An antibody Fv against a putative pterin-4-alpha-carbinolamine dehydratase

The target, a putative pterin-4-alpha-carbinolamine dehydratase from Actinomycetota: MSTLDDDAVASALAGLAWEREGNELVKTVKLKDFAQAMRFVNAVAEAAEAANHHPDISISWNTVRLQLSTHSAGGITQKDLDLARRIDGLG

The starting antibody Fv: VH: EVQLVQSGAEVKKPGSSVKVSCKASGGTFNRHAISWVRQAPGQGLEWMGGYIIVLKVANYAQKFQGRVTITADESTSTAYMELSSLRSEDTAVYYCARGLDYDDPLESVLALDFAYWGQGTLVTVSS VL: DIQMTQSPSSLSASVGDRVTITCRASQSIGYLLNWYQQKPGKAPKLLIYDASNLQSGVPSRFSGSGSGTDFTLTISSLQPEDFATYYCQQDLQWPLTFGQGTKLEIK

Folding the sequences together gives this model.
């Protein structure tokens, strides 16, 4: 899996609710409380397992931060964009 | 209002498969998860699996892993549960179920508080 | 997997009694617990969602409480139509799990 160049990533992100930070795609979601944050995280985990591609997940009370990157490639790949798009389907 | 209508009762032989349908009306089908719950005669409720339609992701209870497939057809607002390699112990009423509607679409898509149930489909497995 | 244990498995009570049914989760589920009533030959009916919220059309004699691992369904003054089987269910994560049920019978 090869990394995408900056222009390809920027073009793909135009249609996504994610932002780029260095070599990662980042999304922050705020839920109403911790219980809802946990439910959201569990749904993301189901999508990640199905894709065999996993984000870093950080939870601060009601706020969830997701970070997608392809470690083995050293950057952003199509796997990152595909999972990002799938997670955006949640709403 | 929201209704879930299931296919009719079936009588099956051991080793065969059954596919039960669940047609939804009166709501936004794609923005929810659909679950299948069964109940053997005189027994409790048993969650078999669920399907988050927008994610196209299913999860199955371990007991049914490898025998159950849950799918949905968005164009017809219909969910399906297929159970293979049927045994007499699979004789049960099979229900589809869907959670409540919430103002926040994310809460609705993740909702598993089953306010809406199909009428149930009796599947009898006998030789 | 999160295991849900109901207590008691069955009980007998008279019309007018106060009835309490408990449900224990094997790990914390926050407030993400639902209660259902089921009568013979019918689909389950949602009574309480998110531990304590009364579903539309459910009589006010039903109430739910608890959080974390320990939850309670209470019927304040039992009516003839309340004789049924009651189930708890966690909805924090898949796989979803139900309690084994509590059958409430006429004494």
């Amino acid at each position: 899996m090869s990394t995408l160049d900056d222009d390809a990533v920027a073009s793909a992100l135009a249609g996504l609710a994610w932002e780029r930070e260095g070599n990662e795609l980042v999304k922050t979601v705020k839920l109403k409380d911790f219980a809802q944050a946990m439910r959201f995280v569990n749904a993301v985990a189901e999508a990640a397992e199905a894709a065999n591609h996993h984000p870093d997940i950080s939870i601060s009370w009601n706020t969830v931060r997701l970070q997608l990157s392809t470690h083995s490639a050293g950057g952003i790949t199509q796997k990152d964009l595909d999972l990002a798009r799938r997670i955006d389907g949640l709403g | 209002e929201v209704q879930l209508v299931q296919s009719g009762a079936e009588v099956k032989k051991p080793g065969s498969s059954v596919k039960v349908s669940c047609k939804a009306s009166g709501g936004t089908f794609n923005r929810h998860a659909i679950s299948w719950v069964r109940q053997a005669p005189g027994q409790g409720l048993e969650w078999m699996g669920g399907y988050i339609i927008v994610l196209k992701v299913a999860n199955y209870a371990q007991k049914f892993q490898g025998r159950v497939t849950i799918t949905a057809d968005e164009s017809t607002s219909t969910a399906y549960m297929e159970l293979s390699s049927l045994r007499s112990e699979d004789t049960a009423v099979y229900y589809c179920a869907r959670g409540l509607d919430y103002d926040d679409p994310l809460e609705s898509v993740l909702a598993l508080d089953f306010a809406y149930w199909g009428q149930g489909t009796l599947v009898t497995v006998s030789s | 997997d999160i295991q849900m244990t109901q207590s008691p498995s069955s009980l007998s009570a008279s019309v007018g009694d106060r009835v309490t049914i408990t449900c224990r989760a094997s790990q914390s589920i926050g407030y993400l617990l639902n209660w259902y009533q089921q009568k013979p030959g019918k689909a389950p009916k949602l009574l309480i969602y998110d531990a304590s919220n009364l579903q539309s059309g459910v009589p006010s004699r039903f109430s739910g409480s608890g959080s974390g691992t320990d939850f309670t369904l209470t019927i304040s003054s039992l009516q003839p139509e309340d004789f049924a089987t009651y189930y708890c269910q966690q909805d924090l994560q898949w796989p979803l799990t139900f309690g084994q049920g509590t059958k409430l019978e006429i004494k």

The site is mostly helical, covering target residues from F34 to A50 and from R86 to L90, along with the loop from L31 to D33. At the start, heavy CDR-H2 lies against target E46, R86, G89 and L90, and heavy CDR-H3 covers target L31, F40 and L90. The light chain meets the target between D33 and E46, where light D91 forms a salt bridge with target R39. Numbering is sequential along each chain.

All structures and binding effects described here are computed, and none has been measured. Each mutant is built on and compared with the template, meaning the best design so far.

The first mutant combines heavy V54I/E107L with light L32F, and the modelled interface deteriorates sharply. In the template, heavy V54 rests on target G89 and L90, heavy E107 pairs with target K32, and light L32 meets target A35. The mutant has no reliable pose, so lost charge and added bulk are both possible causes.

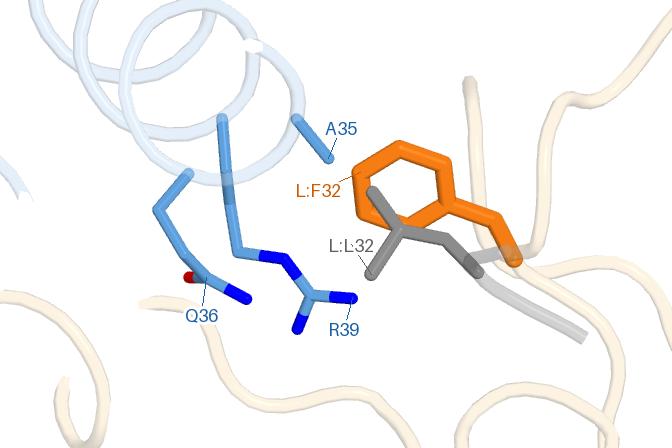
Light L32F near target A35, Q36 and R39, with the old side chain gray, the new one orange and target residues blue. These views use one predicted model apiece and draw its polar contacts as dashes; the discussion ignores those that don't recur across predictions.

With heavy L106P, the modelled interface deteriorates severely. The leucine sits in a hydrophobic patch formed by target L31, F40 and L90, while the proline mutant cannot be placed with confidence. Proline is shorter and restricts the backbone, so it may leave the patch uncovered or reshape CDR-H3.

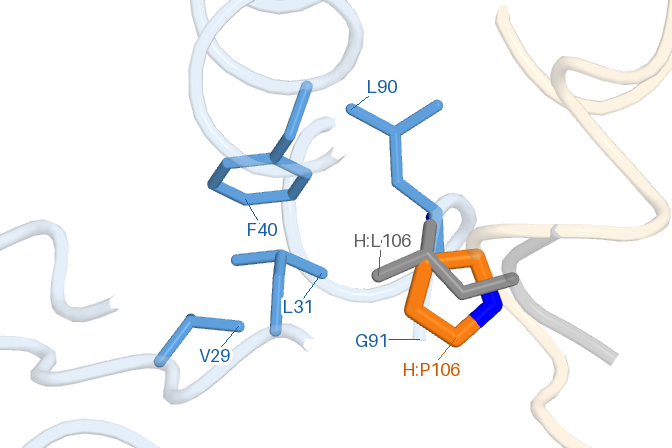
Heavy L106P with target V29, L31, F40, L90 and G91.

Light L92R/Q93M improves the modelled interface and becomes the template. Light L92 lay against target M38 and hydrogen-bonded through its backbone to target N42, which the arginine only grazes. Light M93 has no lasting contact, where the glutamine brushed N42. The gain may come from neighbours settling, since light W94 now meets target N42 and A43, and heavy L55 also reaches A43.

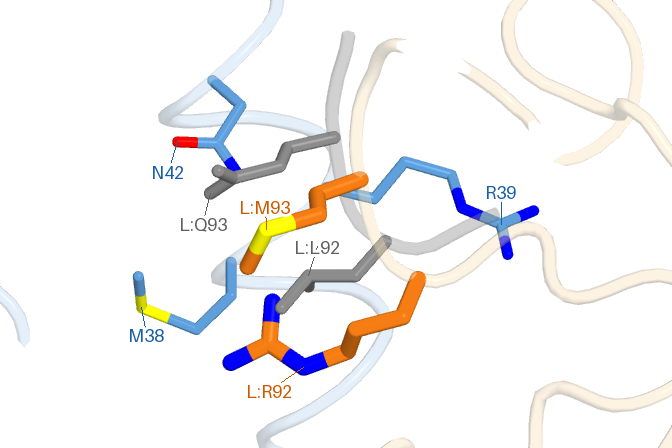
Light L92R/Q93M with target M38, R39 and N42.

Heavy I53P leaves the modelled interface essentially unchanged and is not kept. Neither residue holds a contact with the target, which may explain why this CDR-H2 position tolerates proline.

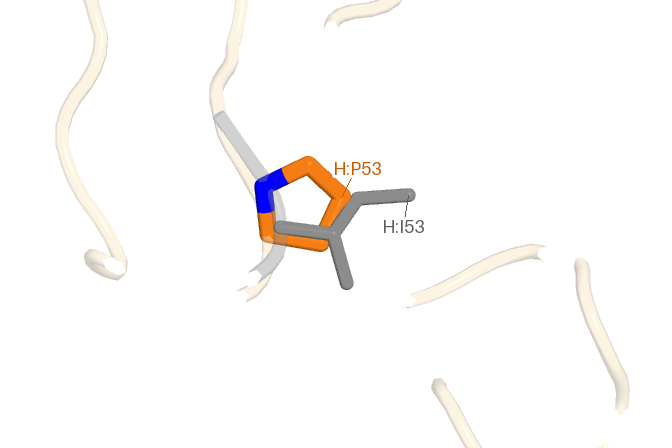
Heavy I53P, with no target residue close enough to be drawn.

On making light L32Y, the modelled interface deteriorates. The leucine only skims target A35, Q36 and R39, whereas the tyrosine lies against A35 and hydrogen-bonds to target D33 and Q36. However, light Y31 loses its packing against D33 and A35, and heavy E107 leaves Q36. The larger ring seems to gain contacts at its neighbours' expense.

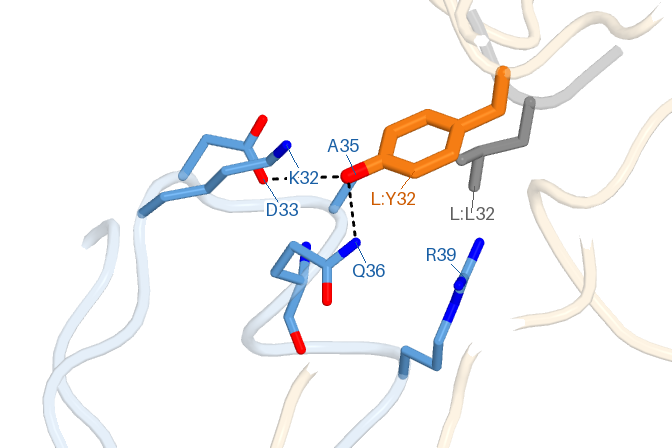
Light L32Y with target K32, D33, A35, Q36 and R39.

Heavy L55W/V57F is tried with light D91S, and the modelled interface deteriorates greatly. No dependable pose emerges. In the template, heavy L55 fits among target A43, A47, R86 and L90, and heavy V57 lies on target E46 and A47. Aromatic rings may be too large there, but serine also removes the charge that pairs light D91 with target R39.

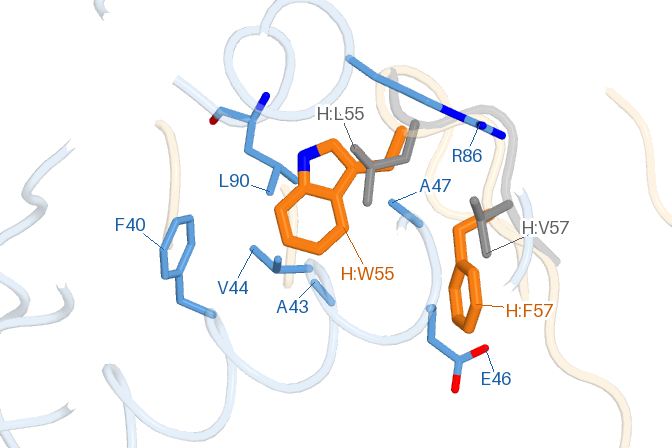
Heavy L55W/V57F laid onto the earlier design's pose, with target F40, A43, V44, E46, A47, R86 and L90.

When heavy I53P/D113N joins light G30F, the modelled interface improves, and all three replacements enter the template. Heavy positions 53 and 113 stay clear of the target before and after. Light G30 also made no contact, but phenylalanine reaches target F34, A35 and M38, a nonpolar surface well suited to a ring. This is the likeliest source of the gain, although it is not tested alone.

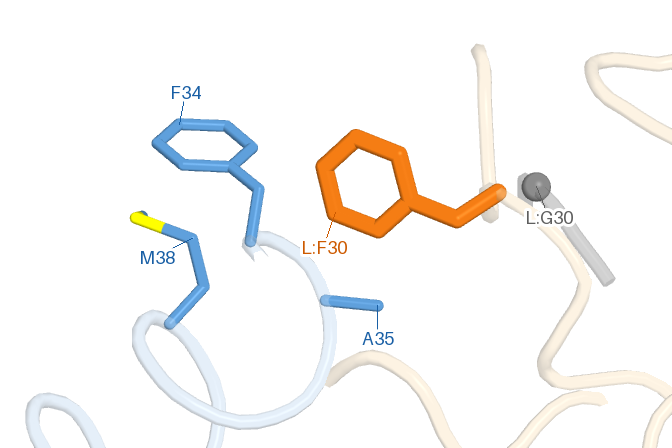
Light G30F with target F34, A35 and M38.

For heavy A111Q with light L32S, the modelled interface deteriorates steeply. The heavy residue trades a faint contact with target R39 for one with target Q36. Light L32 had rested against R39, and serine loses that contact. Hydrogen bonds from light Y31 to Q36 and from the light D91 backbone to R39 also vanish, suggesting that the pair unsettles the surrounding polar network.

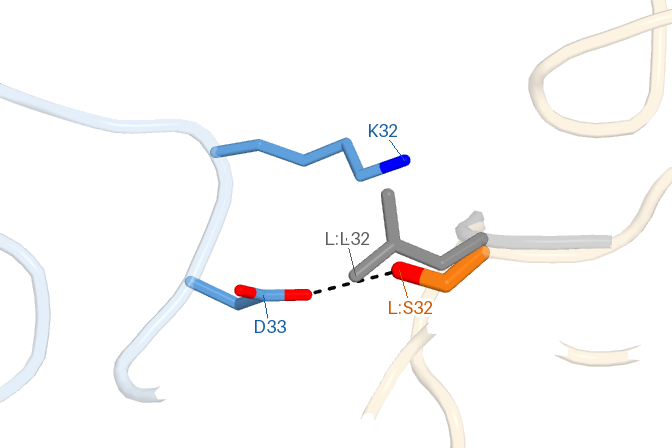
Light L32S with target K32 and D33, the old binder laid onto the new pose.

The next mutant pairs heavy R31H with light Y31T, and the modelled interface deteriorates by a wide margin. Heavy R31 hydrogen-bonded to the backbone of target G89, a contact histidine does not keep. Light Y31 bonded to target D33 and Q36, whereas threonine merely brushes target A35. Heavy E107 also loses its salt bridge to target K32. Both new side chains may be too short for their predecessors' jobs.

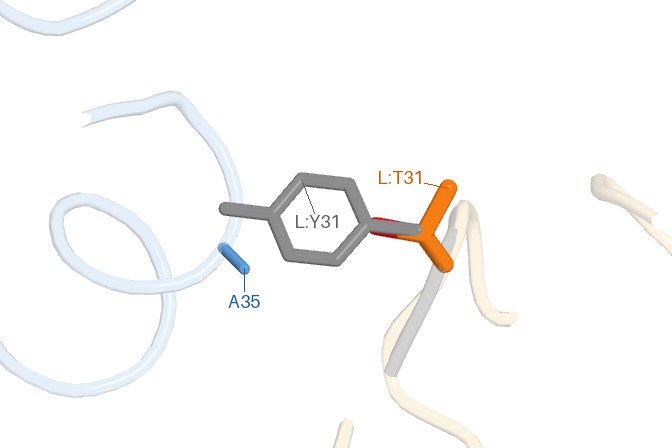
Light Y31T with target A35, the old binder laid onto the new pose.

Light R92L restores the original leucine, and the modelled interface improves, making this the template. Both residues hydrogen-bond to target N42 through the backbone, and heavy L106 actually loses touch with target F40, so the contacts do not explain the gain. Removing a positive charge near target R39 might help. The result also hints that light Q93M was the useful half of the earlier pair.

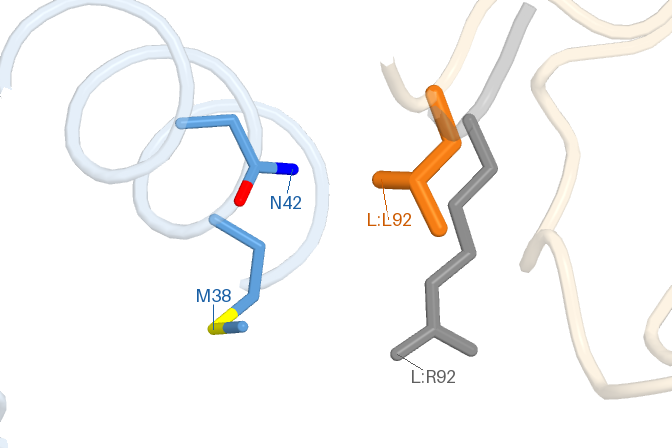
Light R92L with target M38 and N42.

The replacement heavy L106F leaves the modelled interface about level, so leucine stays. Phenylalanine keeps the contacts with target L31 and L90 and adds target V29, F40 and G91. The patch apparently accepts either sizeable hydrophobic side chain, but wider contact brings no predicted advantage.

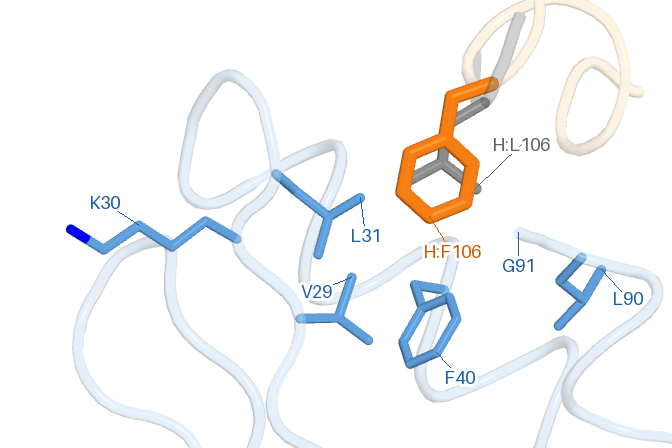
Heavy L106F with target V29, K30, L31, F40, L90 and G91.

With light Y31F/L32I/D91L, the modelled interface deteriorates drastically. Light I32 meets target A35 and R39 as leucine did. Light F31 still touches A35 but lacks the hydroxyl for bonding to target D33 and Q36. Light L91 keeps the backbone bond to R39 and forfeits the salt bridge. These polar losses probably account for the decline, though their shares cannot be separated.

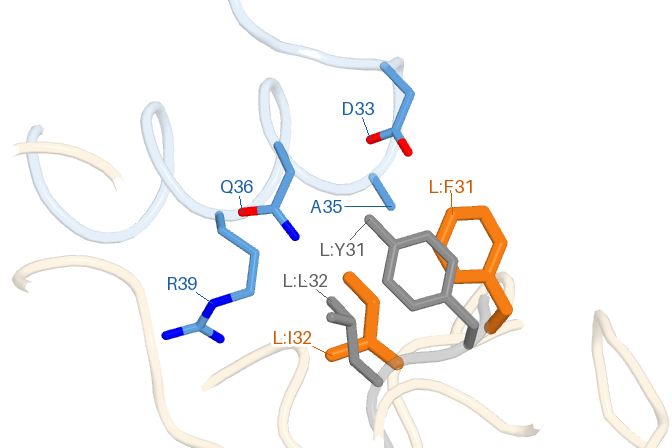
Light Y31F/L32I with target D33, A35, Q36 and R39.

Heavy V54I/L55N makes the modelled interface deteriorate. Isoleucine keeps the valine's contact with target G89 but loses target L90. Asparagine preserves the backbone bond to target R86 and leans against that residue, while giving up the leucine's contacts with target A43, A47 and L90. A small polar side chain seems a poor cover for this hydrophobic surface.

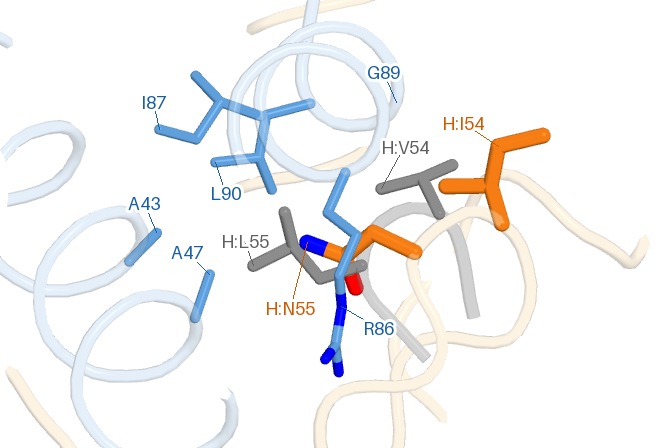
Heavy V54I/L55N with target A43, A47, R86, I87, G89 and L90.

Combine heavy L55E with light L92S, and the modelled interface deteriorates sharply. Serine retains the backbone bond to target N42. Glutamate forms a salt bridge with target R86 and still touches target L90, but leaves target A43 and A47. The backbone bonds from heavy positions 55 and 56 to R86 both disappear, so the new charge pair may come at the cost of the loop's seating.

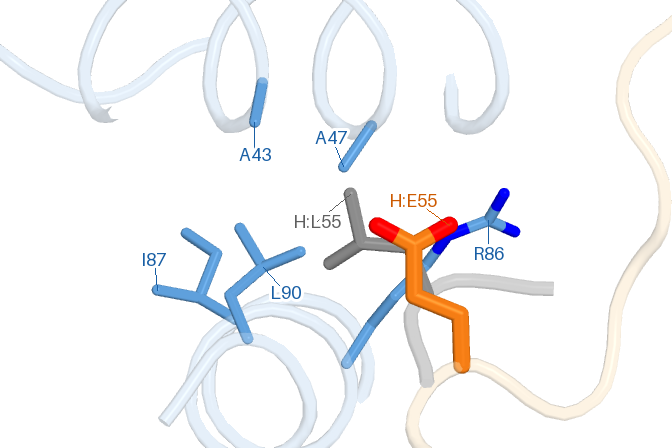
Heavy L55E with target A43, A47, R86, I87 and L90.

Under heavy V54H with light D50Q, the modelled interface deteriorates. Histidine adds a hydrogen bond to the backbone of target G89 but loses the valine's contact with target L90, and heavy K56 no longer bonds to target R86. Light position 50 shifts from grazing target R39 to grazing target K32 and Q36. Either a disturbed CDR-H2 or the loss of negative charge near R39 could be responsible.

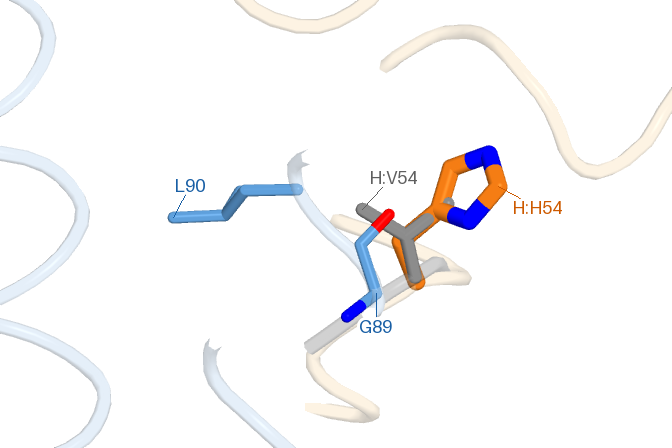
Heavy V54H with target G89 and L90.

The best design overall is the template produced by light R92L, which differs from the start by heavy I53P/D113N and light G30F/Q93M. Its modelled interface is far better than the starting one and is predicted with confidence, with light M93 now lying against target N42.

Its sequence is: VH: EVQLVQSGAEVKKPGSSVKVSCKASGGTFNRHAISWVRQAPGQGLEWMGGYIPVLKVANYAQKFQGRVTITADESTSTAYMELSSLRSEDTAVYYCARGLDYDDPLESVLALNFAYWGQGTLVTVSS VL: DIQMTQSPSSLSASVGDRVTITCRASQSIFYLLNWYQQKPGKAPKLLIYDASNLQSGVPSRFSGSGSGTDFTLTISSLQPEDFATYYCQQDLMWPLTFGQGTKLEIK

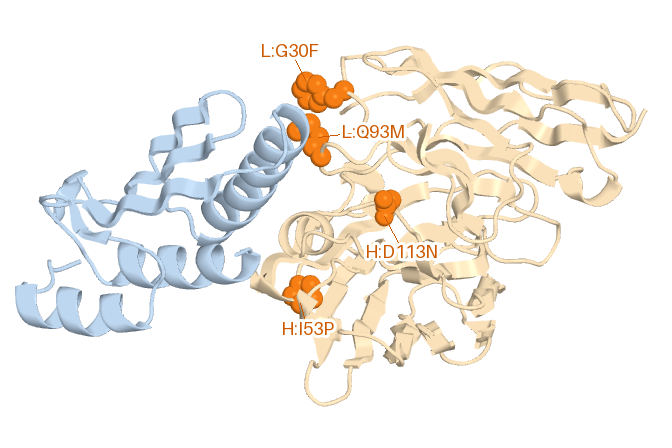
The final complex, with the target pale blue, the binder pale orange and side chains that differ from the start as orange spheres.

For this target, the predictions favor hydrophobic cover around a polar centre. Target L90 and its surroundings suit compact aliphatic residues at heavy 54, 55 and 57, and leucine or phenylalanine at heavy 106. A ring at light 30 appears to suit target F34, A35 and M38, with leucines favored at light 32 and 92 and methionine at light 93. The polar contacts to preserve are light Y31 with target D33 and Q36, light D91 with target R39, heavy R31 with target G89, and the CDR-H2 backbone with target R86.

The predictions argue against proline at heavy 106, tyrosine at light 32 and arginine at light 92. Less certainly, because they were tested only in combinations, they disfavor polar or bulky residues at heavy 54 and 55, and the loss of the light Y31 hydroxyl or the light D91 charge. A new hydrogen bond or salt bridge brings no predicted benefit in these mutants when it displaces contacts already in place.